# A nanobody against a Bizionia dehydratase

The target was 3-hydroxymyristoyl/3-hydroxydecanoyl-(acyl carrier protein) dehydratase from Bizionia.

Target sequence: MIFGMTLNKMTEKSFTLPITNSAIIKELIPHREPVLLVDGLIHFEPQKAKASLTVLETNIFVENQKLSETGLLEHMAQTAALYTGYKFRSQNKPIKEGMIAAIKSASILNVPQINDTIISEVFITYEAEMLTQVSVTTSLNDTIIATATMSTVLNN

Starting nanobody, numbered sequentially along the chain: DVQLVESGGGLVQAGGSLRLSCAASGFTFSTVIMYWGRQAPGKGREWVSGINKKGDKTAYASSVKGRFTISRDNAKNTLYLQMNNLKPEDTALYYCARRRISVDGGIFKTYWGQGTQVTVSS

All structures and effects described here were computed by a predictive model, and none was confirmed by experiment.

## CDR1, CDR2 and the target's loops

The first design, Y35H+K53S, scored far below the starting nanobody, which served as the template. In CDR1, Y35 had rested against target P34 and V35, while K53 in CDR2 had formed a salt bridge with target E63. Histidine offers a smaller, more polar ring, and serine has neither the reach nor the charge of lysine. Either loss could have mattered, but the mutant could not be placed reliably on the target.

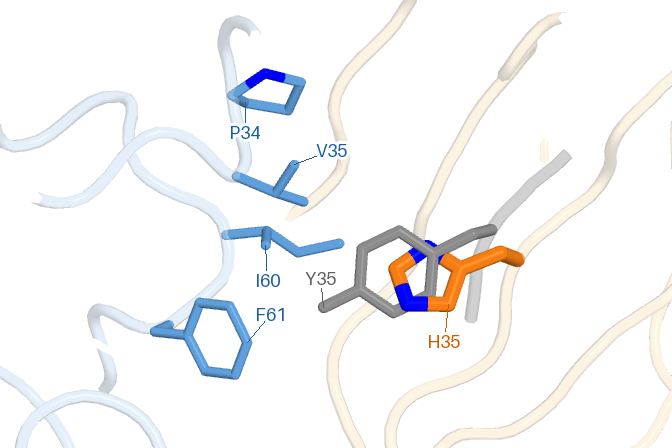
Binder mutation Y35H beside target P34, V35, I60 and F61, with the old side chain in gray, the new one in orange and the target's residues in blue. Each close-up shows one of several predicted models, with close polar atoms joined by dashes; some don't hold up in repeat predictions, and the text doesn't count them.

With K57W alone, predicted affinity was far lower than the template's. This CDR2 lysine had lain against target I60 and V62 and hydrogen-bonded to the backbone of target E57. With tryptophan, no dependable binding mode emerged. A rigid indole probably could not follow the path of a slender, flexible chain, despite the hydrophobic neighbours.

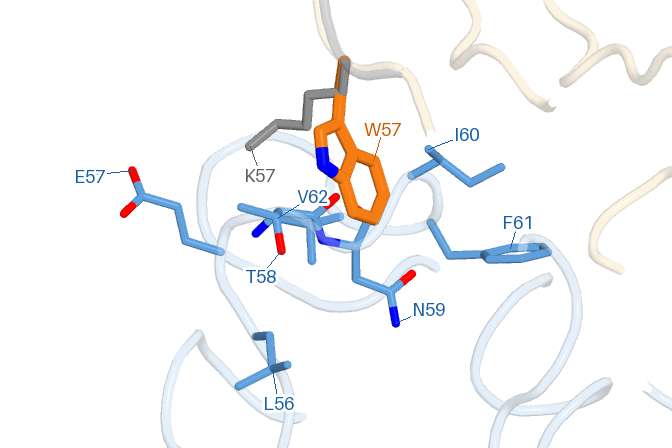
Binder mutation K57W, laid onto the template's pose, beside target residues L56 to V62.

G50Y+K57A+F108R was expected to be a much weaker binder. In CDR2, it put a large ring where glycine had only grazed target P34 and I60, and it cut K57 back to a methyl group. In CDR3, it put a charge in place of F108, which had leaned on target E74, A77, A101 and I103. The modelled complex was uncertain, so crowding, lost packing and a poorly placed charge all remained possible causes.

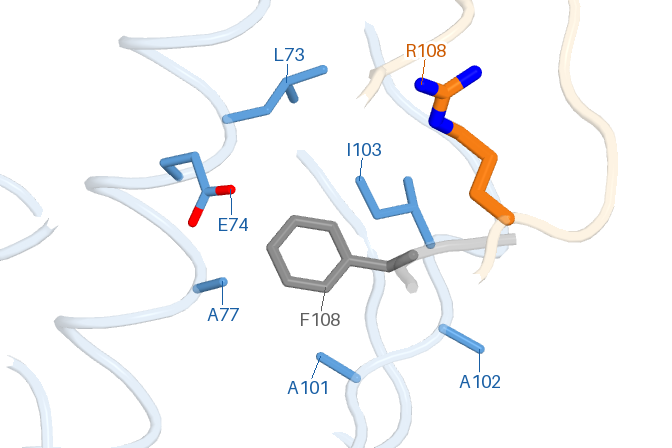
Binder mutation F108R, superimposed on the template's pose, among target L73, E74, A77 and A101 to I103.

The design I33P+N52S+K53P scored far below the template. I33 in CDR1 had covered target I60 and F61, and N52 in CDR2 had just brushed I60. The prolines replaced that hydrophobic cover and the lysine paired with target E63, and may also have distorted the binder's backbone. No convincing complex was predicted, and the serine's own effect could not be separated.

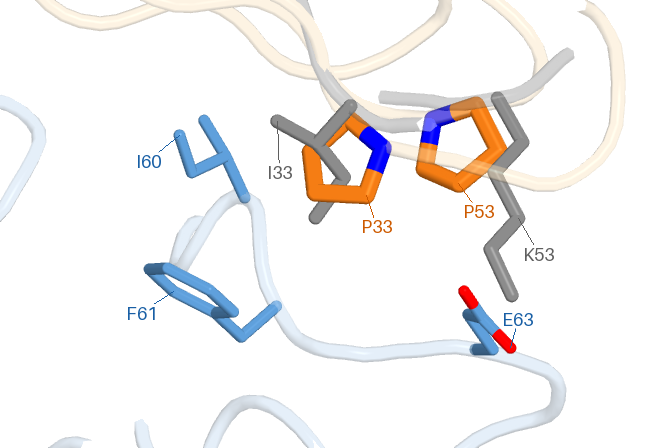
Binder mutations I33P and K53P with target I60, F61 and E63.

## CDR3 against the target's helix and strand

Predicted affinity was lower for G106L+F108R, both in CDR3. G106 had made a main-chain hydrogen bond with I103 on a target strand. Glycine permits backbone angles that leucine disfavours, so that pairing may have been strained. Arginine might in principle have paired with target E74, but the other residues around binder position 108 were nonpolar. The mutant's placement was too uncertain to test either idea.

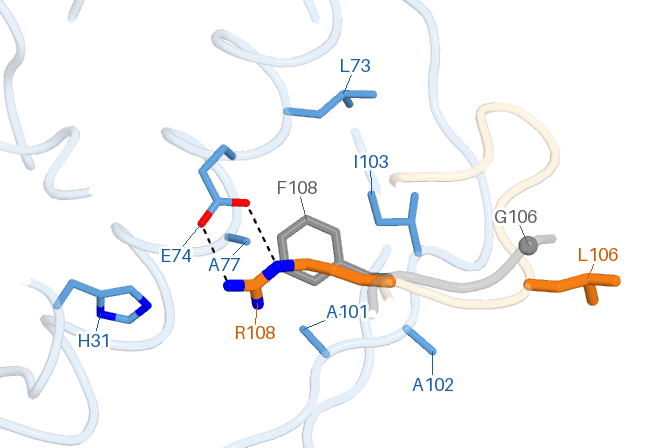
Binder mutations F108R and G106L near target H31, L73, E74, A77 and A101 to I103.

I51V+R99K+F108I gave a design expected to be a far weaker binder. I51 in CDR2 had scarcely reached target I60, whereas R99 in CDR3 had formed a salt bridge with E74 on the target helix. Each mutation preserved charge or hydrophobicity, yet no well-defined complex remained. Shape may have mattered: lysine lacks arginine's broad, planar guanidinium group, and isoleucine branches close to the backbone and reaches less far than phenylalanine.

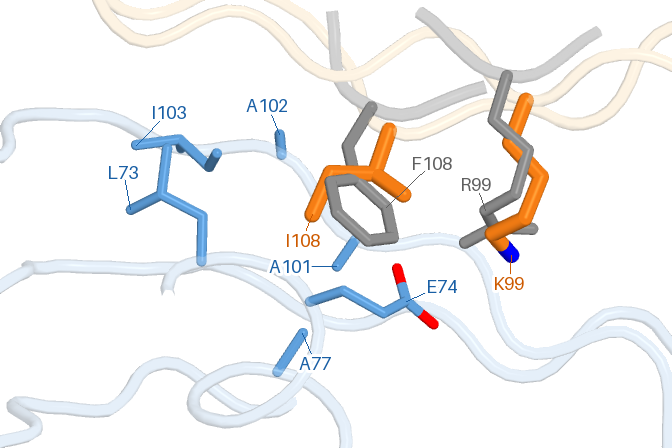
Binder mutations F108I and R99K with target L73, E74, A77 and A101 to I103.

N52S+I101V scored above the starting nanobody and became the new template. In CDR2, serine settled against target I60, which asparagine had only skimmed. In CDR3, valine kept the isoleucine's contacts with target L73 and I103 but exchanged E74 for T70, and binder F108 gained contact with target L73. The smaller side chains may have let both loops sit closer, although neither mutation was tested alone.

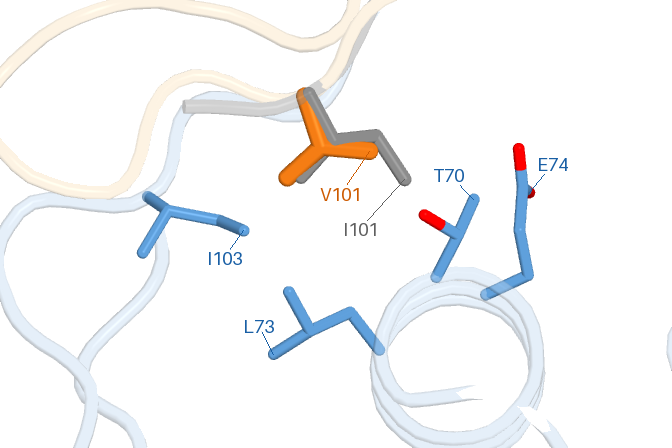
Binder mutation I101V beside target T70, L73, E74 and I103.

Adding R100Y+D104E+F108M made predicted affinity much higher, and all three CDR3 mutations passed into the template. Methionine retained the packing against target E74, A77, A101 and I103, and its flexible chain may have suited the surface between helix and strand. However, the phenylalanine's contact with target L73 and its main-chain hydrogen bond to target A101 were absent from this model, and binder V101 drew away from target I103. Binder positions 100 and 104 had no persistent partner before or after. The contacts therefore did not explain so large a gain or assign it to one mutation.

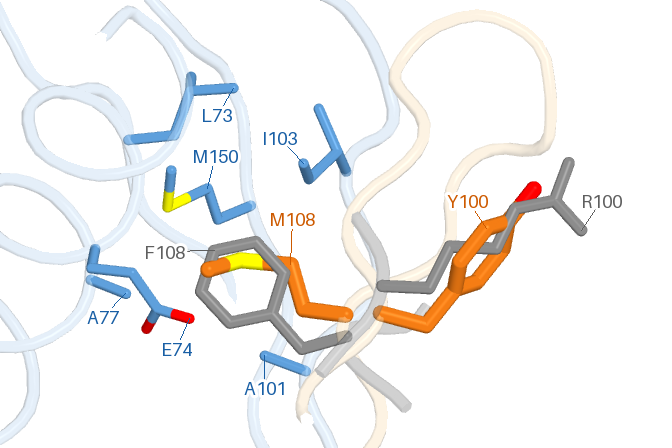
Binder mutations F108M and R100Y with target L73, E74, A77, A101, I103 and M150.

## The rim and the contact positions of the CDRs

T31S scored about level with the template and was not retained. Neither threonine nor serine at this CDR1 position engaged the target consistently, so the missing methyl group apparently had little role at the interface.

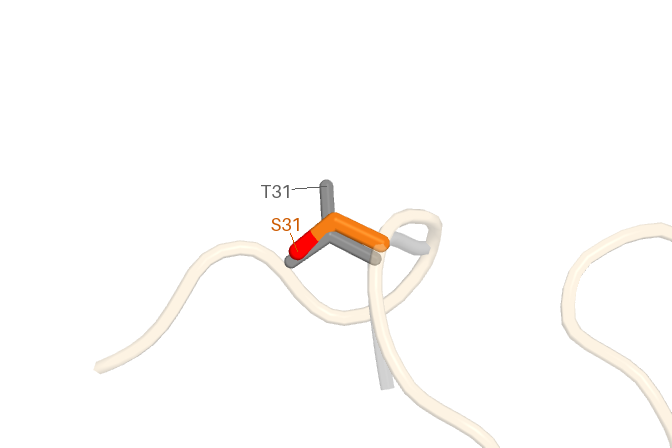
Binder mutation T31S, with no target residue near enough to be drawn.

The CDR3 pair V101Q+V103F was expected to be a much weaker binder than the template. Glutamine still met target T70, as valine had, but brought a polar amide to a position that had been aliphatic. At binder position 103, valine had touched target A106, whereas phenylalanine lay against target L73 instead. The ring may have been too large for the valine's place on the strand, though the glutamine could also have been responsible.

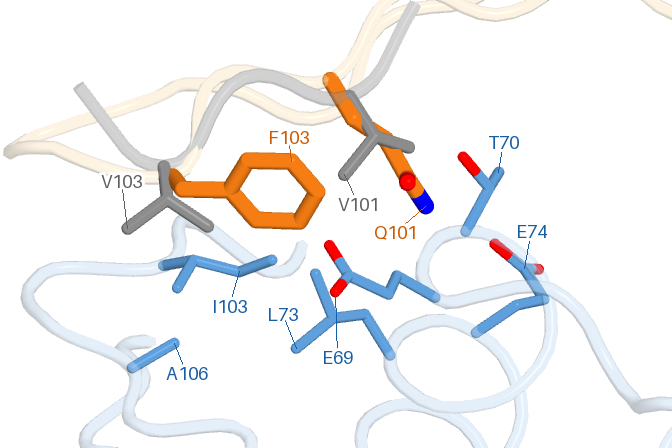
Binder mutations V103F and V101Q among target E69, T70, L73, E74, I103 and A106.

On its own, S52E sent predicted affinity far lower. The CDR2 serine had fitted against target I60, and with glutamate the nanobody had no trustworthy docked position. A longer, charged side chain probably fitted poorly against that hydrophobic residue, and repulsion from nearby target E63 may have added to the cost.

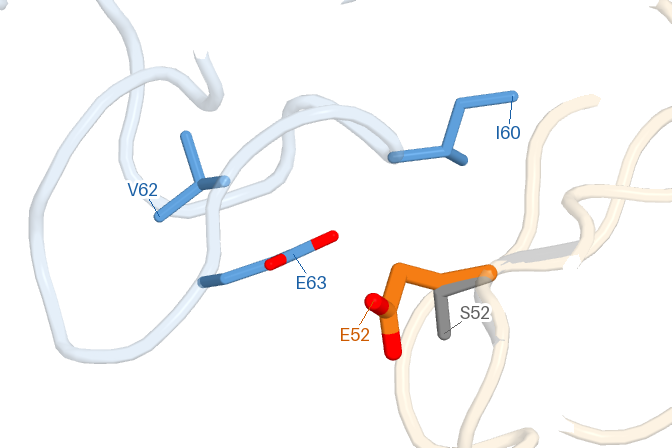
Binder mutation S52E, overlaid on the template's pose, near target I60, V62 and E63.

G105Q was expected to be a stronger binder and was carried forward into the template. Neither residue at this CDR3 position made lasting contact with the target, so the contacts offered no explanation. One possibility is that replacing glycine restrained the loop next to binder G106, which paired with the target strand.

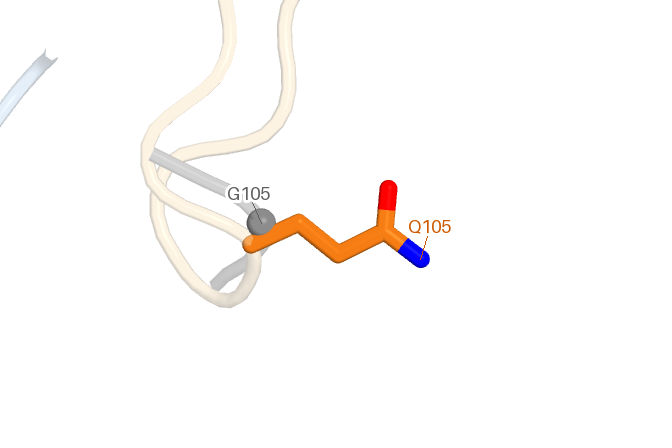
Binder mutation G105Q, with no target residue within drawing distance.

## The patches around target I60 and L73

S52N+I107S+M108L scored far below the updated template. There, binder M108 had spanned target L73, E74, A77, I100 and I103, but leucine met only target A101, through packing and a main-chain hydrogen bond. Binder position 107 touched the strand lightly with either side chain, and N52 still lay against target I60. Framework residue W47 also shifted from target E33 and P34 to V35. Losing the bridge between helix and strand was a plausible cause, although this design did not isolate it.

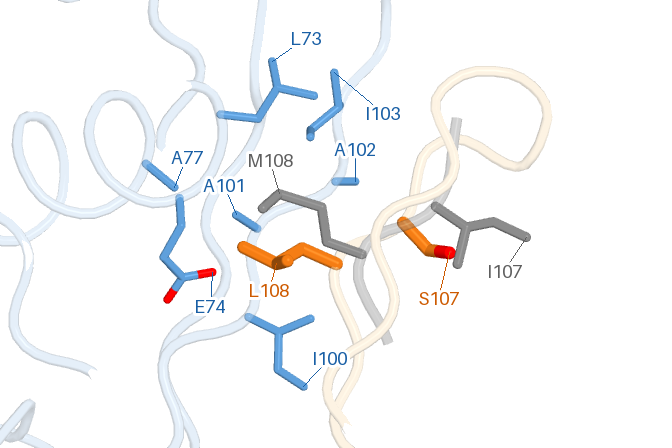
Binder mutations M108L and I107S with target L73, E74, A77 and I100 to I103.

For S52N+K53G+Q105P, predicted affinity was lower than the template's. Asparagine made only glancing contact with target I60, and glycine gave up the salt bridge to target E63. Proline, like glutamine, had no regular partner, but the main-chain hydrogen bond between neighbouring binder G106 and target I103 disappeared. Proline may have bent CDR3 away from the strand while the other mutations loosened CDR2.

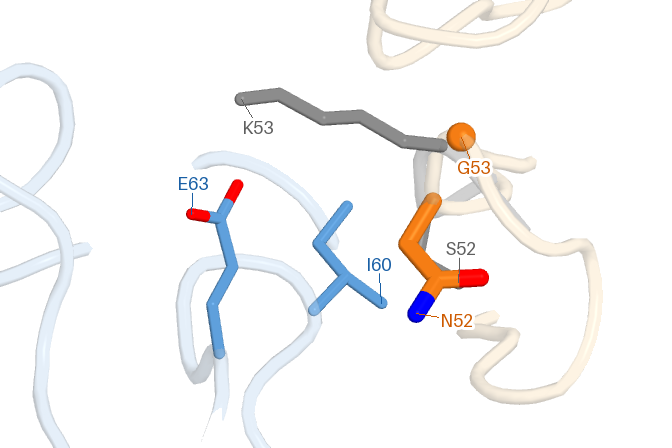
Binder mutations S52N and K53G beside target I60 and E63.

A far weaker binder was expected from S52M+V103D. Methionine added bulk where the CDR2 serine had nestled against target I60, and aspartate brought a charge where the CDR3 valine had met nonpolar target A106. Crowding and the cost of stripping water from a carboxylate were both reasonable explanations, but the predicted arrangement was too doubtful to distinguish them.

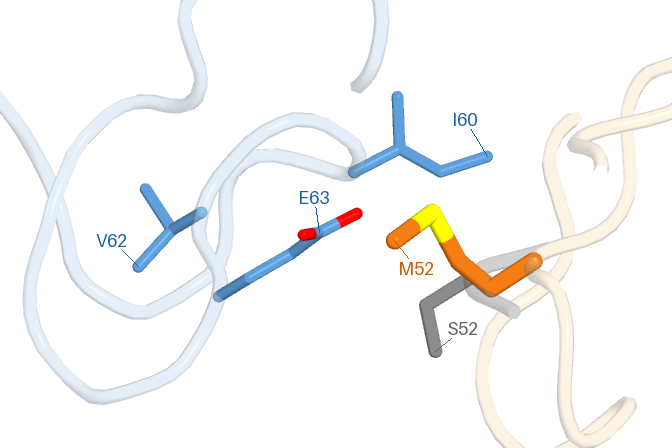
Binder mutation S52M near target I60, V62 and E63.

K53N+V101Y scored far below the template. Asparagine could not reproduce the ion pair between binder K53 and target E63, and tyrosine needed much more room than the CDR3 valine that had rested on target T70 and L73. The model found no secure orientation for the mutant, perhaps because both patches had been disturbed at once.

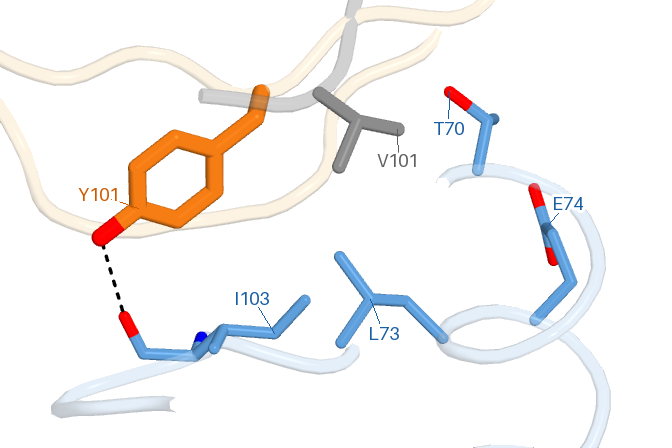
Binder mutation V101Y with target T70, L73, E74 and I103.

## The interface as a whole

The best design carried N52S+R100Y+I101V+D104E+G105Q+F108M. Its predicted affinity was far higher than the starting nanobody's, and its interface was modelled with confidence.

Final sequence: DVQLVESGGGLVQAGGSLRLSCAASGFTFSTVIMYWGRQAPGKGREWVSGISKKGDKTAYASSVKGRFTISRDNAKNTLYLQMNNLKPEDTALYYCARRYVSVEQGIMKTYWGQGTQVTVSS

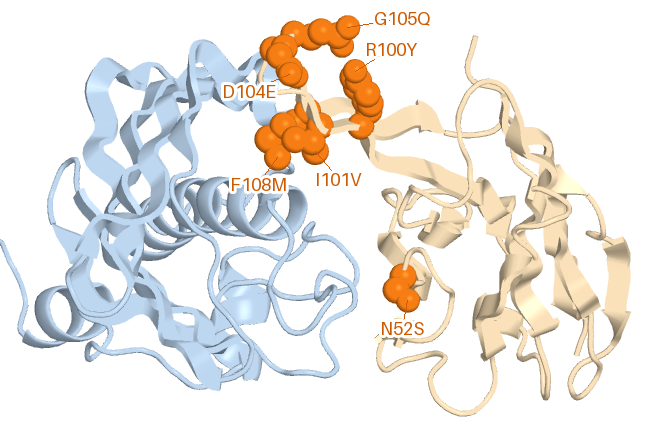
The whole final complex, with the target in pale blue, the binder in pale orange and the side chains that differ from the start as orange spheres.

On the target's loops, the predictions favored hydrophobic cover bordered by polar bonds. Binder I33 lay over target I60 and F61, with a small serine at binder position 52 also against I60, while binder Y35, W47 and A59 gathered around target P34. Long, flexible lysines completed this patch, K53 pairing with target E63 and K57 hydrogen-bonding to the backbone of target V62.

On the helix and strand, they favored an arginine at binder position 99 to pair with target E74 and loop residue E33, compact valines at binder positions 101 and 103, a glycine at 106 for backbone pairing, and a methionine at 108 reaching across both surfaces. Binder Q105 helped without a stable contact, while Y100 and E104 accompanied the largest gain without a demonstrated role.

The predictions disfavored glutamate at binder position 52 and tryptophan at 57, each tested alone. With less certainty, since the mutations came in groups, they also argued against losing the charge at binder position 53, adding bulk at 52, placing large or polar side chains at 101 and 103, putting arginine or a branched aliphatic residue at 108, and introducing proline into the binding loops.